Q: The target is an ISAzo13 family transposase from Actinomycetes, possibly a single domain: MAIGADVESSLRAKFEAVLPHLDERSARLVLAGEARALGHGGIAAVARASGASRSRVQQGVAELDSGEKPLGRVRRTGGGRKPGR

The starting antibody Fv, each chain numbered sequentially: VH: QVQLVQSGAEVKKPGSSVKVSCKASGGTLSSYFYSWVRQAPGQGLEWMGGINLVYDKANYAQKFQGRVTITADESTSTAYMELSSLRSEDTAVYYCARYTLIPSPSDPSGFTYKVIWGQGTTVTVSS VL: QSALTQPASVSASPGQSITISCTGTSSDGKISDDVSWYQQHPGKAPKLLIFDVSHRSSGVSHRFSGSKSGNTASLTISGLQAEDEADYYCASDTKSDEYVFGTGTKVTVL

Here is the predicted structure of the unmutated complex.
Amino acid sequence: MAIGADVESSLRAKFEAVLPHLDERSARLVLAGEARALGHGGIAAVARASGASRSRVQQGVAELDSGEKPLGRVRRTGGGRKPGR
Amino acid sequence: QVQLVQSGAEVKKPGSSVKVSCKASGGTLSSYFYSWVRQAPGQGLEWMGGINLVYDKANYAQKFQGRVTITADESTSTAYMELSSLRSEDTAVYYCARYTLIPSPSDPSGFTYKVIWGQGTTVTVSS
Amino acid sequence: QSALTQPASVSASPGQSITISCTGTSSDGKISDDVSWYQQHPGKAPKLLIFDVSHRSSGVSHRFSGSKSGNTASLTISGLQAEDEADYYCASDTKSDEYVFGTGTKVTVL
Repeated sequence: MAIGADVESSLRAKFEAVLPHLDERSARLVLAGEARALGHGGIAAVARASGASRSRVQQGVAELDSGEKPLGRVRRTGGGRKPGR
Repeated sequence: QVQLVQSGAEVKKPGSSVKVSCKASGGTLSSYFYSWVRQAPGQGLEWMGGINLVYDKANYAQKFQGRVTITADESTSTAYMELSSLRSEDTAVYYCARYTLIPSPSDPSGFTYKVIWGQGTTVTVSS
Repeated sequence: QSALTQPASVSASPGQSITISCTGTSSDGKISDDVSWYQQHPGKAPKLLIFDVSHRSSGVSHRFSGSKSGNTASLTISGLQAEDEADYYCASDTKSDEYVFGTGTKVTVL
């Protein structure tokens, strides 16, 4: 499947702007989310655009739906944690 | 379960156009990549192009550049492939397919592709 | 546009192993690490077997394995069974940002 060069260039610009502000887990999840959105060949394209290894992107994909469940959080008045989901 | 249901068979004259639809039922089109693949009688698979709905970007095989247009209507969860200037060699079964990348603990890489295919649409071009 | 070259046909008896080659043309450069393999029975849509050279898609028998050496990818079917009689296609991205299928291989179970 072909990932157009203009899409890859746009991803490169996004990654250059965003990734320096993220911790490693958050960066892996961002990379993985983009790889999923691209479909087939997405891991390779994200690796090229970000400079990340294919393994780093693959790790993010493995984490994407197996991560932490949201904890309960903030009630309507003044904040706090919602009950678990 | 998401299913891809394609429009029915068509018989076309040379020089005309055909537009095949691919409706995603039980889900949405957005956030996925859709591919169009055709197969002439007794021949192999041929990639025509695809559309990424997250980035609103269609890409086409060079062979079909200028004759094929791939679009989507998200309000009806339907993707389309239109092929113009039809010739007899365009007689084929036309497939749509949806590709998505998902976690898979059983794979050493930790992921797999889930691919869903439409049932195929036969287009016959004859005089 | 360049095709990936496969043998036209391969045959073997039940229980044997076969290997189907897939070689990139010189004009396209090399087969990438996202080589996929598809199985197609007559009258049916294709089914993804292998992606990224060697990774089996969900629900695919361990009898199917993939590998790559240089510019040639290979699909191996071990323990050949009657239901493996089908057409098989490799596929990969090209340098020109196109996706391309191989020429296809008809597998006959004797």

A: All structures and binding outcomes here are computational estimates, and none has been measured.

Q: Heavy-chain H:Tyr113, in CDR-H3, lies against target Gly39 and His40 and hydrogen-bonds to the Gly41 backbone. Suppose it becomes Met. What happens to binding?

A: It is predicted to weaken, so the starting design remains the incumbent. No reliable pose emerges, but Met cannot supply the hydroxyl's hydrogen bond, which may matter here.

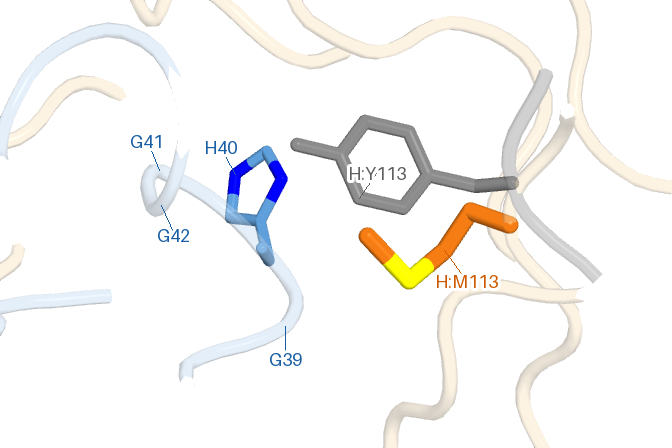
H:Tyr113 to Met beside target Gly39 to Gly42, with the old side chain gray, the new orange and the target blue. Dashes in these pictures mark polar contacts in a single prediction; some don't hold up in repeat predictions, and the text doesn't count them.

Q: H:Gly110, in the same loop, grazes target Ala62. Would a Thr variant outcompete the incumbent?

A: No, it is predicted to lose heavily, with no dependable pose. So slight a contact does not explain that.

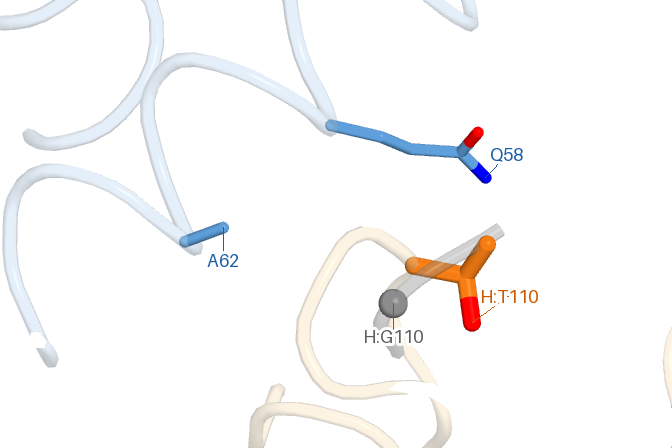
H:Gly110 to Thr near target Gln58 and Ala62.

Q: H:Phe111 rests on target Ile43, Gln58 and Val61. Is binding better or worse after H:Phe111 to Trp plus H:Tyr113 to Val?

A: Much worse, by prediction, and the pose is uncertain. Trp may be too bulky, but the two replacements cannot be judged separately.

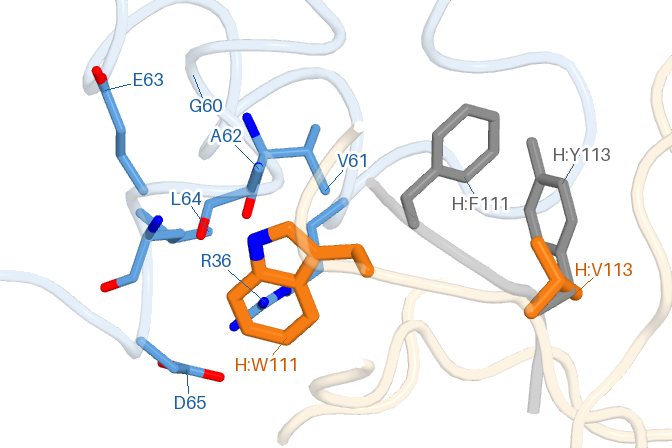
H:Phe111 to Trp and H:Tyr113 to Val, overlaid on the earlier pose near target Arg36 and Gly60 to Asp65.

Q: Light-chain L:Asp93, in CDR-L3, brushes target Met1 and Ala2. Would you expect Trp to help engagement?

A: No, it is expected to hinder it. No pose is convincing; perhaps a large ring fits poorly beside the target's N-terminus.

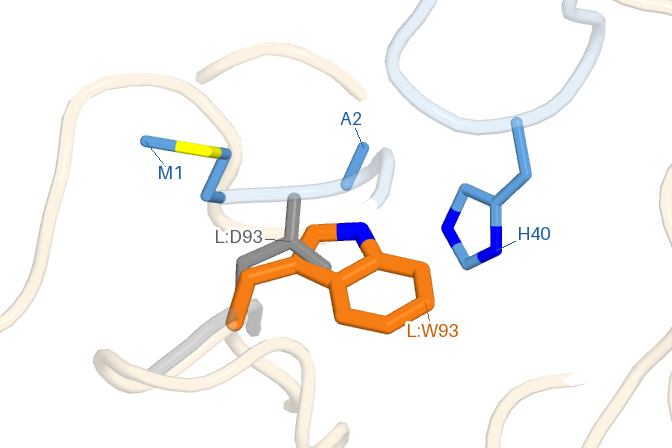
L:Asp93 to Trp near target Met1, Ala2 and His40.

Q: H:Thr100 has no consistent target contact, while H:Tyr113 meets target Gly39 to Gly41. Does binding survive H:Thr100 to Ile with H:Tyr113 to Val?

A: No, predicted binding drops sharply and the pose is unresolved. Both badly affected pairs share H:Val113, but it is never tried alone.

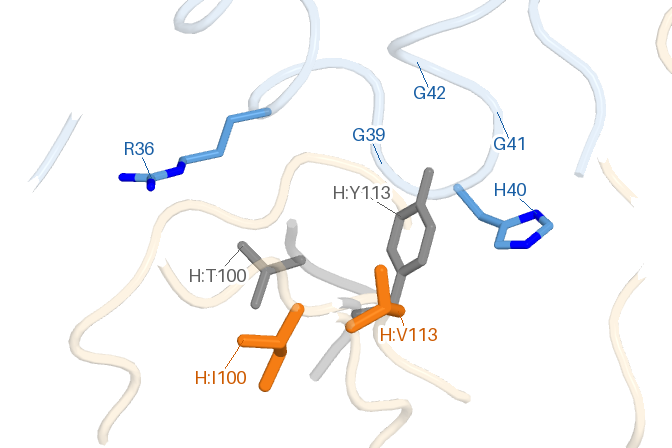
H:Thr100 to Ile and H:Tyr113 to Val, overlaid on the earlier pose near target Arg36 and Gly39 to Gly42.

Q: H:Asn52, in CDR-H2, hydrogen-bonds to the target Ala37 backbone, and L:Asp34, in CDR-L1, skims target His40 and Gly41. Where does H:Asn52 to Ile with L:Asp34 to Leu land?

A: On par in the predictions, so the incumbent stays. H:Ile52 meets target Leu38, and L:Leu34 meets Gly41 and Ala44. New packing may offset the lost hydrogen bond and the contacts lost between H:Trp47 and target Ala2 and between L:Tyr99 and target His40.

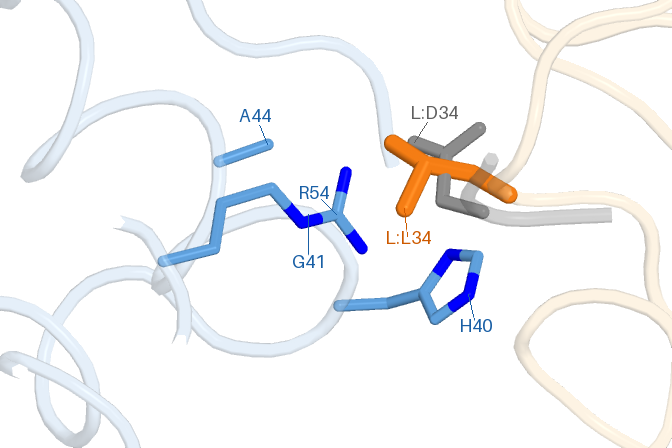
L:Asp34 to Leu near target His40, Gly41, Ala44 and Arg54.

Q: H:Pro103 sits against target Asp65. Suppose it becomes Tyr, while H:Tyr113, on target Gly39 to Gly41, becomes Ala. What happens?

A: Predicted binding changes little, and neither replacement is kept. H:Tyr103 reaches target Asp65 and Ser66, while H:Ala113 makes no lasting contact. H:Tyr99 shifts from target Met1 to Gly39, so rearrangement may compensate. Tyr at H:113 appears dispensable in some settings.

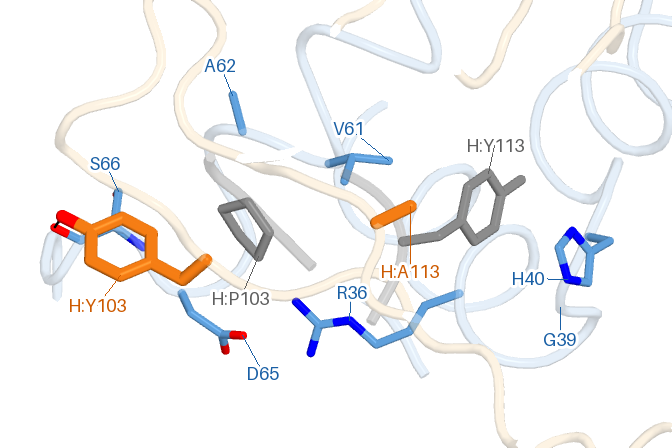
H:Pro103 to Tyr and H:Tyr113 to Ala near target Gly39, His40, Asp65 and Ser66.

Q: H:Phe33, in CDR-H1, contacts target Met1, and H:Ile102 hardly reaches target Arg36 and Val61. Would H:Phe33 to Gln with H:Ile102 to Gly outcompete the incumbent?

A: Yes, it is predicted to, and becomes the incumbent. H:Gln33 keeps target Met1, adds Gly39 and hydrogen-bonds to the His40 backbone, as H:Tyr113 now does too. H:Gly102 stays marginal. An amide plausibly suits this loop's available backbone, though the credit belongs to the pair.

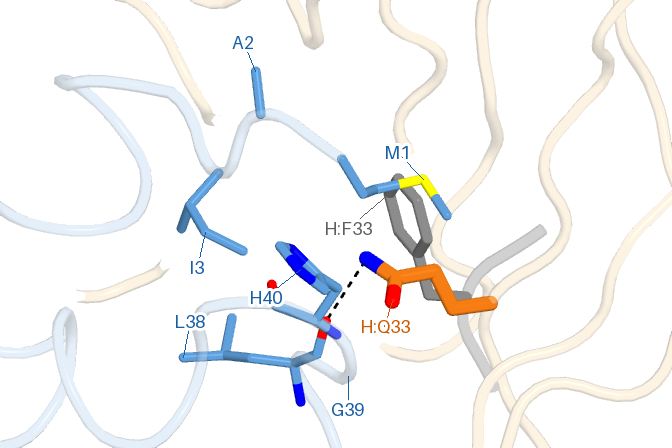
H:Phe33 to Gln near target Met1 to Ile3 and Leu38 to His40.

Q: H:Tyr34 only grazes target Met1. Is binding better or worse with Thr there?

A: Far worse in the model, with no trustworthy pose. The contact does not explain it; the ring may support the antibody's own structure.

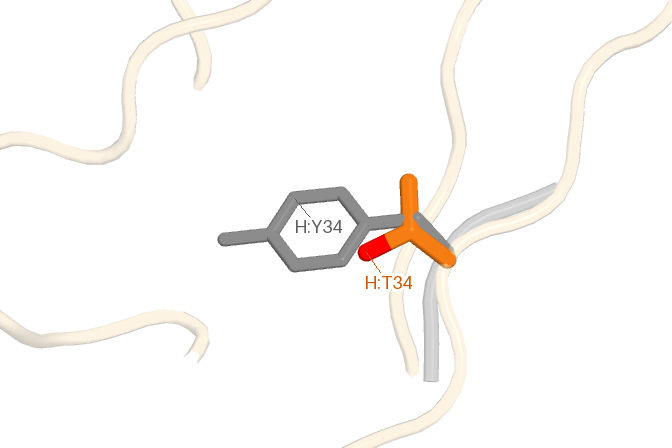
H:Tyr34 to Thr overlaid on the earlier pose, with no target residue close enough to draw.

Q: L:Asp34 now lies against target His40 and Gly41. Would you expect Leu, alone this time, to help?

A: Yes, it is predicted to help, and this variant becomes the incumbent. Leu covers target Gly41, and L:Asp93 gains a hydrogen bond to His40, although H:Tyr113 loses its bond to that residue's backbone. A nonpolar side chain may sit more comfortably against glycine than a charge does.

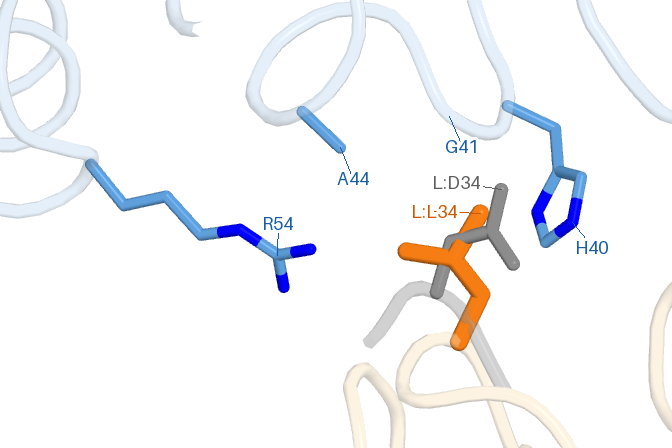
L:Asp34 to Leu beside target His40, Gly41, Ala44 and Arg54.

Q: H:Tyr113 now touches target Gly39 and hydrogen-bonds to its backbone. Does binding survive H:Tyr113 to Met in this setting?

A: Yes, and predicted binding improves, making this the incumbent. Met settles against target His40. The same replacement hurt the starting design, so context matters: with H:Gln33 and L:Asp93 offering hydrogen bonds to this loop, flexible packing may be worth more than the hydroxyl.

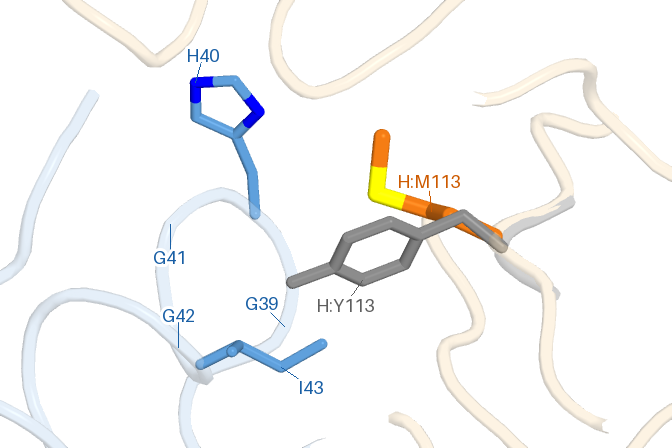
H:Tyr113 to Met beside target Gly39 to Ile43.

Q: H:Phe111 covers target Ile43, Gln58, Val61 and Ala62. Where does a Tyr variant land?

A: Level with the incumbent in predicted binding, and it is not adopted. Tyr keeps that packing and hydrogen-bonds to target Gln58, perhaps just repaying the cost of stripping water from its hydroxyl.

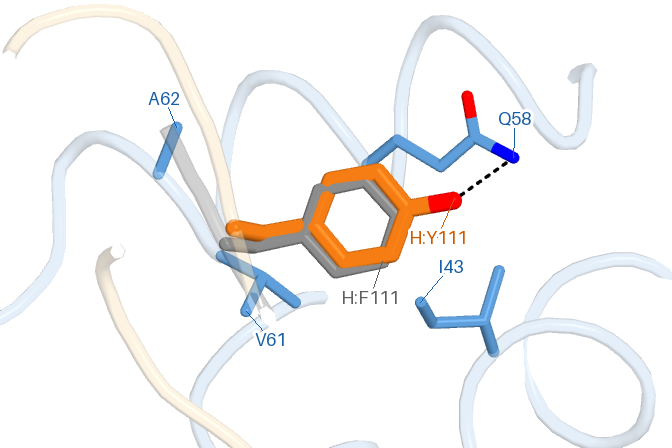
H:Phe111 to Tyr among target Ile43, Gln58, Val61 and Ala62.

Q: H:Gly110 still grazes target Ala62. Suppose Thr is introduced now. What happens?

A: Little change is predicted, so Gly stays. Thr also scarcely touches target Ala62, while H:Tyr55 gains a hydrogen bond to Glu34. The contacts do not reveal why a replacement once so costly is now tolerated.

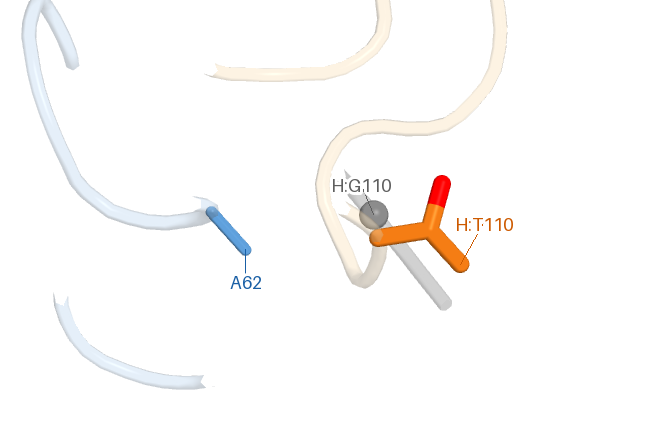
H:Gly110 to Thr beside target Ala62.

Q: L:Tyr99, in CDR-L3, leans on target Met1 and His40. Would a Phe variant outcompete the incumbent?

A: No, it is predicted to lose. Phe keeps both contacts, but the salt bridge from L:Asp33 to target Arg54 disappears. The hydroxyl may help position the light chain indirectly.

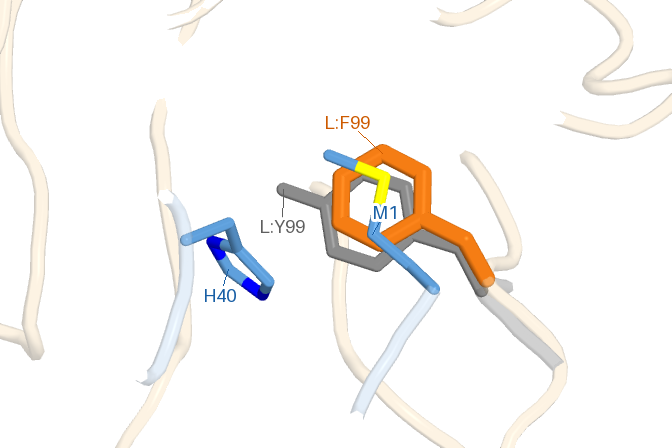
L:Tyr99 to Phe beside target Met1 and His40.

Q: In CDR-H2, H:Val54 contacts target Ala37, and H:Tyr55 contacts target Val7 and Leu38. Is binding better or worse after H:Val54 to Ile with H:Tyr55 to Phe?

A: Much worse, the model suggests, with no settled pose. Ile may crowd the helix, or Phe may miss the hydrogen bond Tyr sometimes makes to target Glu34. Neither replacement is isolated.

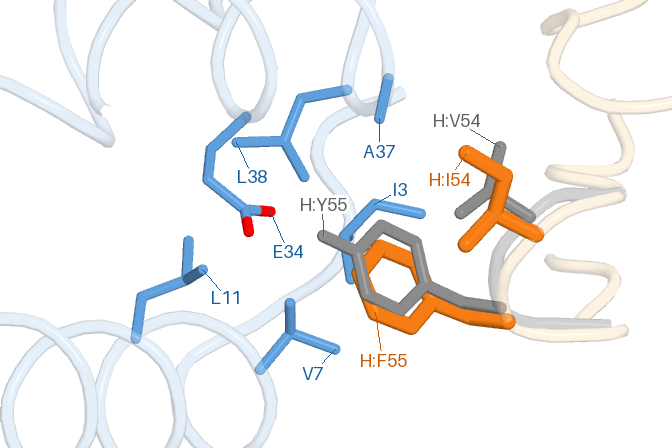
H:Val54 to Ile and H:Tyr55 to Phe, overlaid on the earlier pose near target Val7, Glu34, Ala37 and Leu38.

Q: H:Tyr99, in CDR-H3, rests against target Met1. Would you expect Ile to help?

A: No, it is expected to hinder engagement severely. No reliable pose results, but a short, branched side chain may be a poor substitute for a broad ring against methionine.

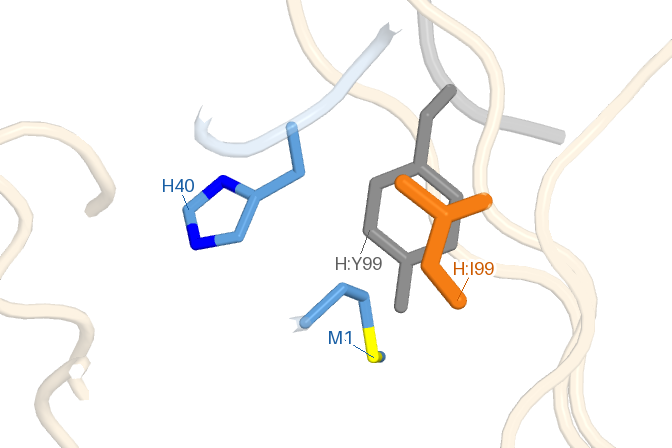
H:Tyr99 to Ile near target Met1 and His40.

Q: H:Leu101 nestles among target Ala35, Arg36, Ile43 and Val61. Does binding survive its replacement by Met?

A: No, predicted binding falls steeply. Met keeps the other contacts but misses target Ala35, and L:Asp97 loses its backbone hydrogen bond to Met1, though H:Tyr55 gains a bond to Glu34. The pocket seems to want leucine's branched shape.

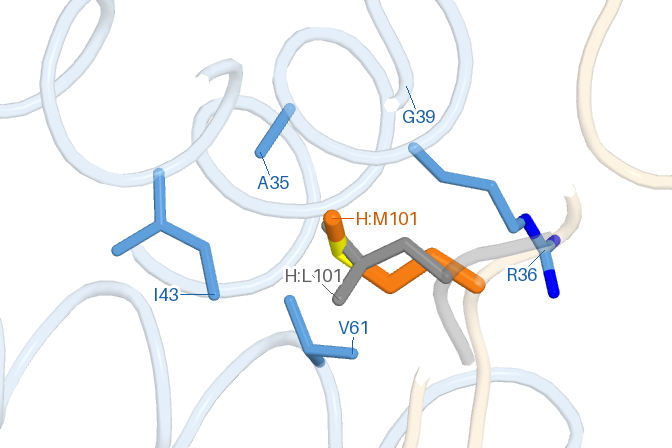
H:Leu101 to Met among target Ala35, Arg36, Ile43 and Val61.

Q: Where does H:Leu101 to Tyr, in that same pocket, land?

A: Far below the incumbent in predicted binding. Tyr keeps target Ile43 and Val61 but trades Ala35 and Arg36 for Gly39. H:Gln33 gains some packing, yet the light chain loses polar links to target Met1, His40 and Arg54. The ring probably fits poorly and shifts the interface.

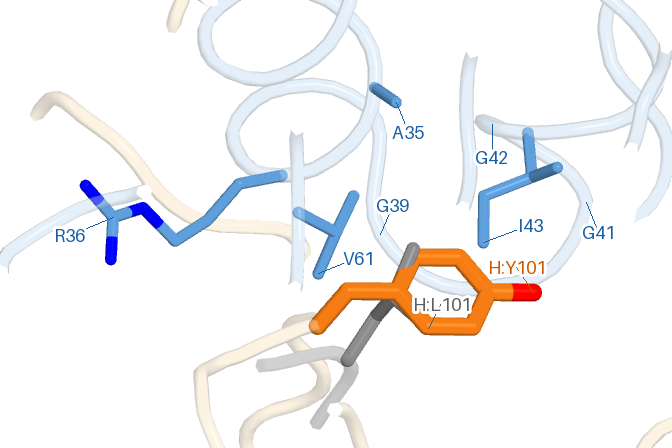
H:Leu101 to Tyr near target Ala35, Arg36, Gly39, Ile43 and Val61.

Q: Which design is best overall?

A: The one carrying H:Phe33 to Gln, H:Ile102 to Gly, L:Asp34 to Leu and H:Tyr113 to Met. It has a confidently modelled interface and is predicted to bind far better than the start.

Its sequence: VH: QVQLVQSGAEVKKPGSSVKVSCKASGGTLSSYQYSWVRQAPGQGLEWMGGINLVYDKANYAQKFQGRVTITADESTSTAYMELSSLRSEDTAVYYCARYTLGPSPSDPSGFTMKVIWGQGTTVTVSS VL: QSALTQPASVSASPGQSITISCTGTSSDGKISDLVSWYQQHPGKAPKLLIFDVSHRSSGVSHRFSGSKSGNTASLTISGLQAEDEADYYCASDTKSDEYVFGTGTKVTVL

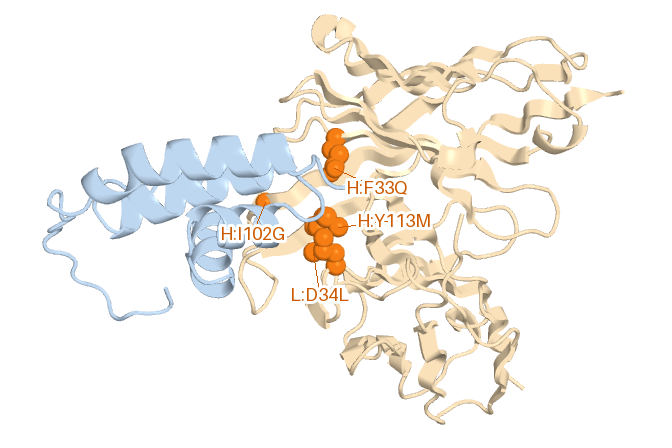
The final complex, with the target pale blue, the binder pale orange and side chains that differ from the start as orange spheres.

Q: What does this target want from a binder?

A: The predictions favor closely fitted packing around target Ile43 and Val61, with Leu at H:101 and Phe or Tyr at H:111. For the target loop from Gly39 to Gly41, they favor hydrogen-bonding partners at H:Gln33 and L:Asp93 alongside nonpolar L:Leu34, with Met at H:113 helping only in the later setting.

They also favor keeping H:Tyr99 and L:Tyr99 against target Met1, and H:Val54 and H:Tyr55 against the helices. H:Asn52 bonds to target backbone, while H:Lys57 and L:Asp33 pair with target Asp6 and Arg54, though those charges are never varied.

They disfavor reshaping H:Leu101, shrinking H:Tyr34 or H:Tyr99, removing the L:Tyr99 hydroxyl and placing Trp at L:93. Light contact does not make a position safe to change, and a replacement's predicted effect can reverse once its neighbors differ.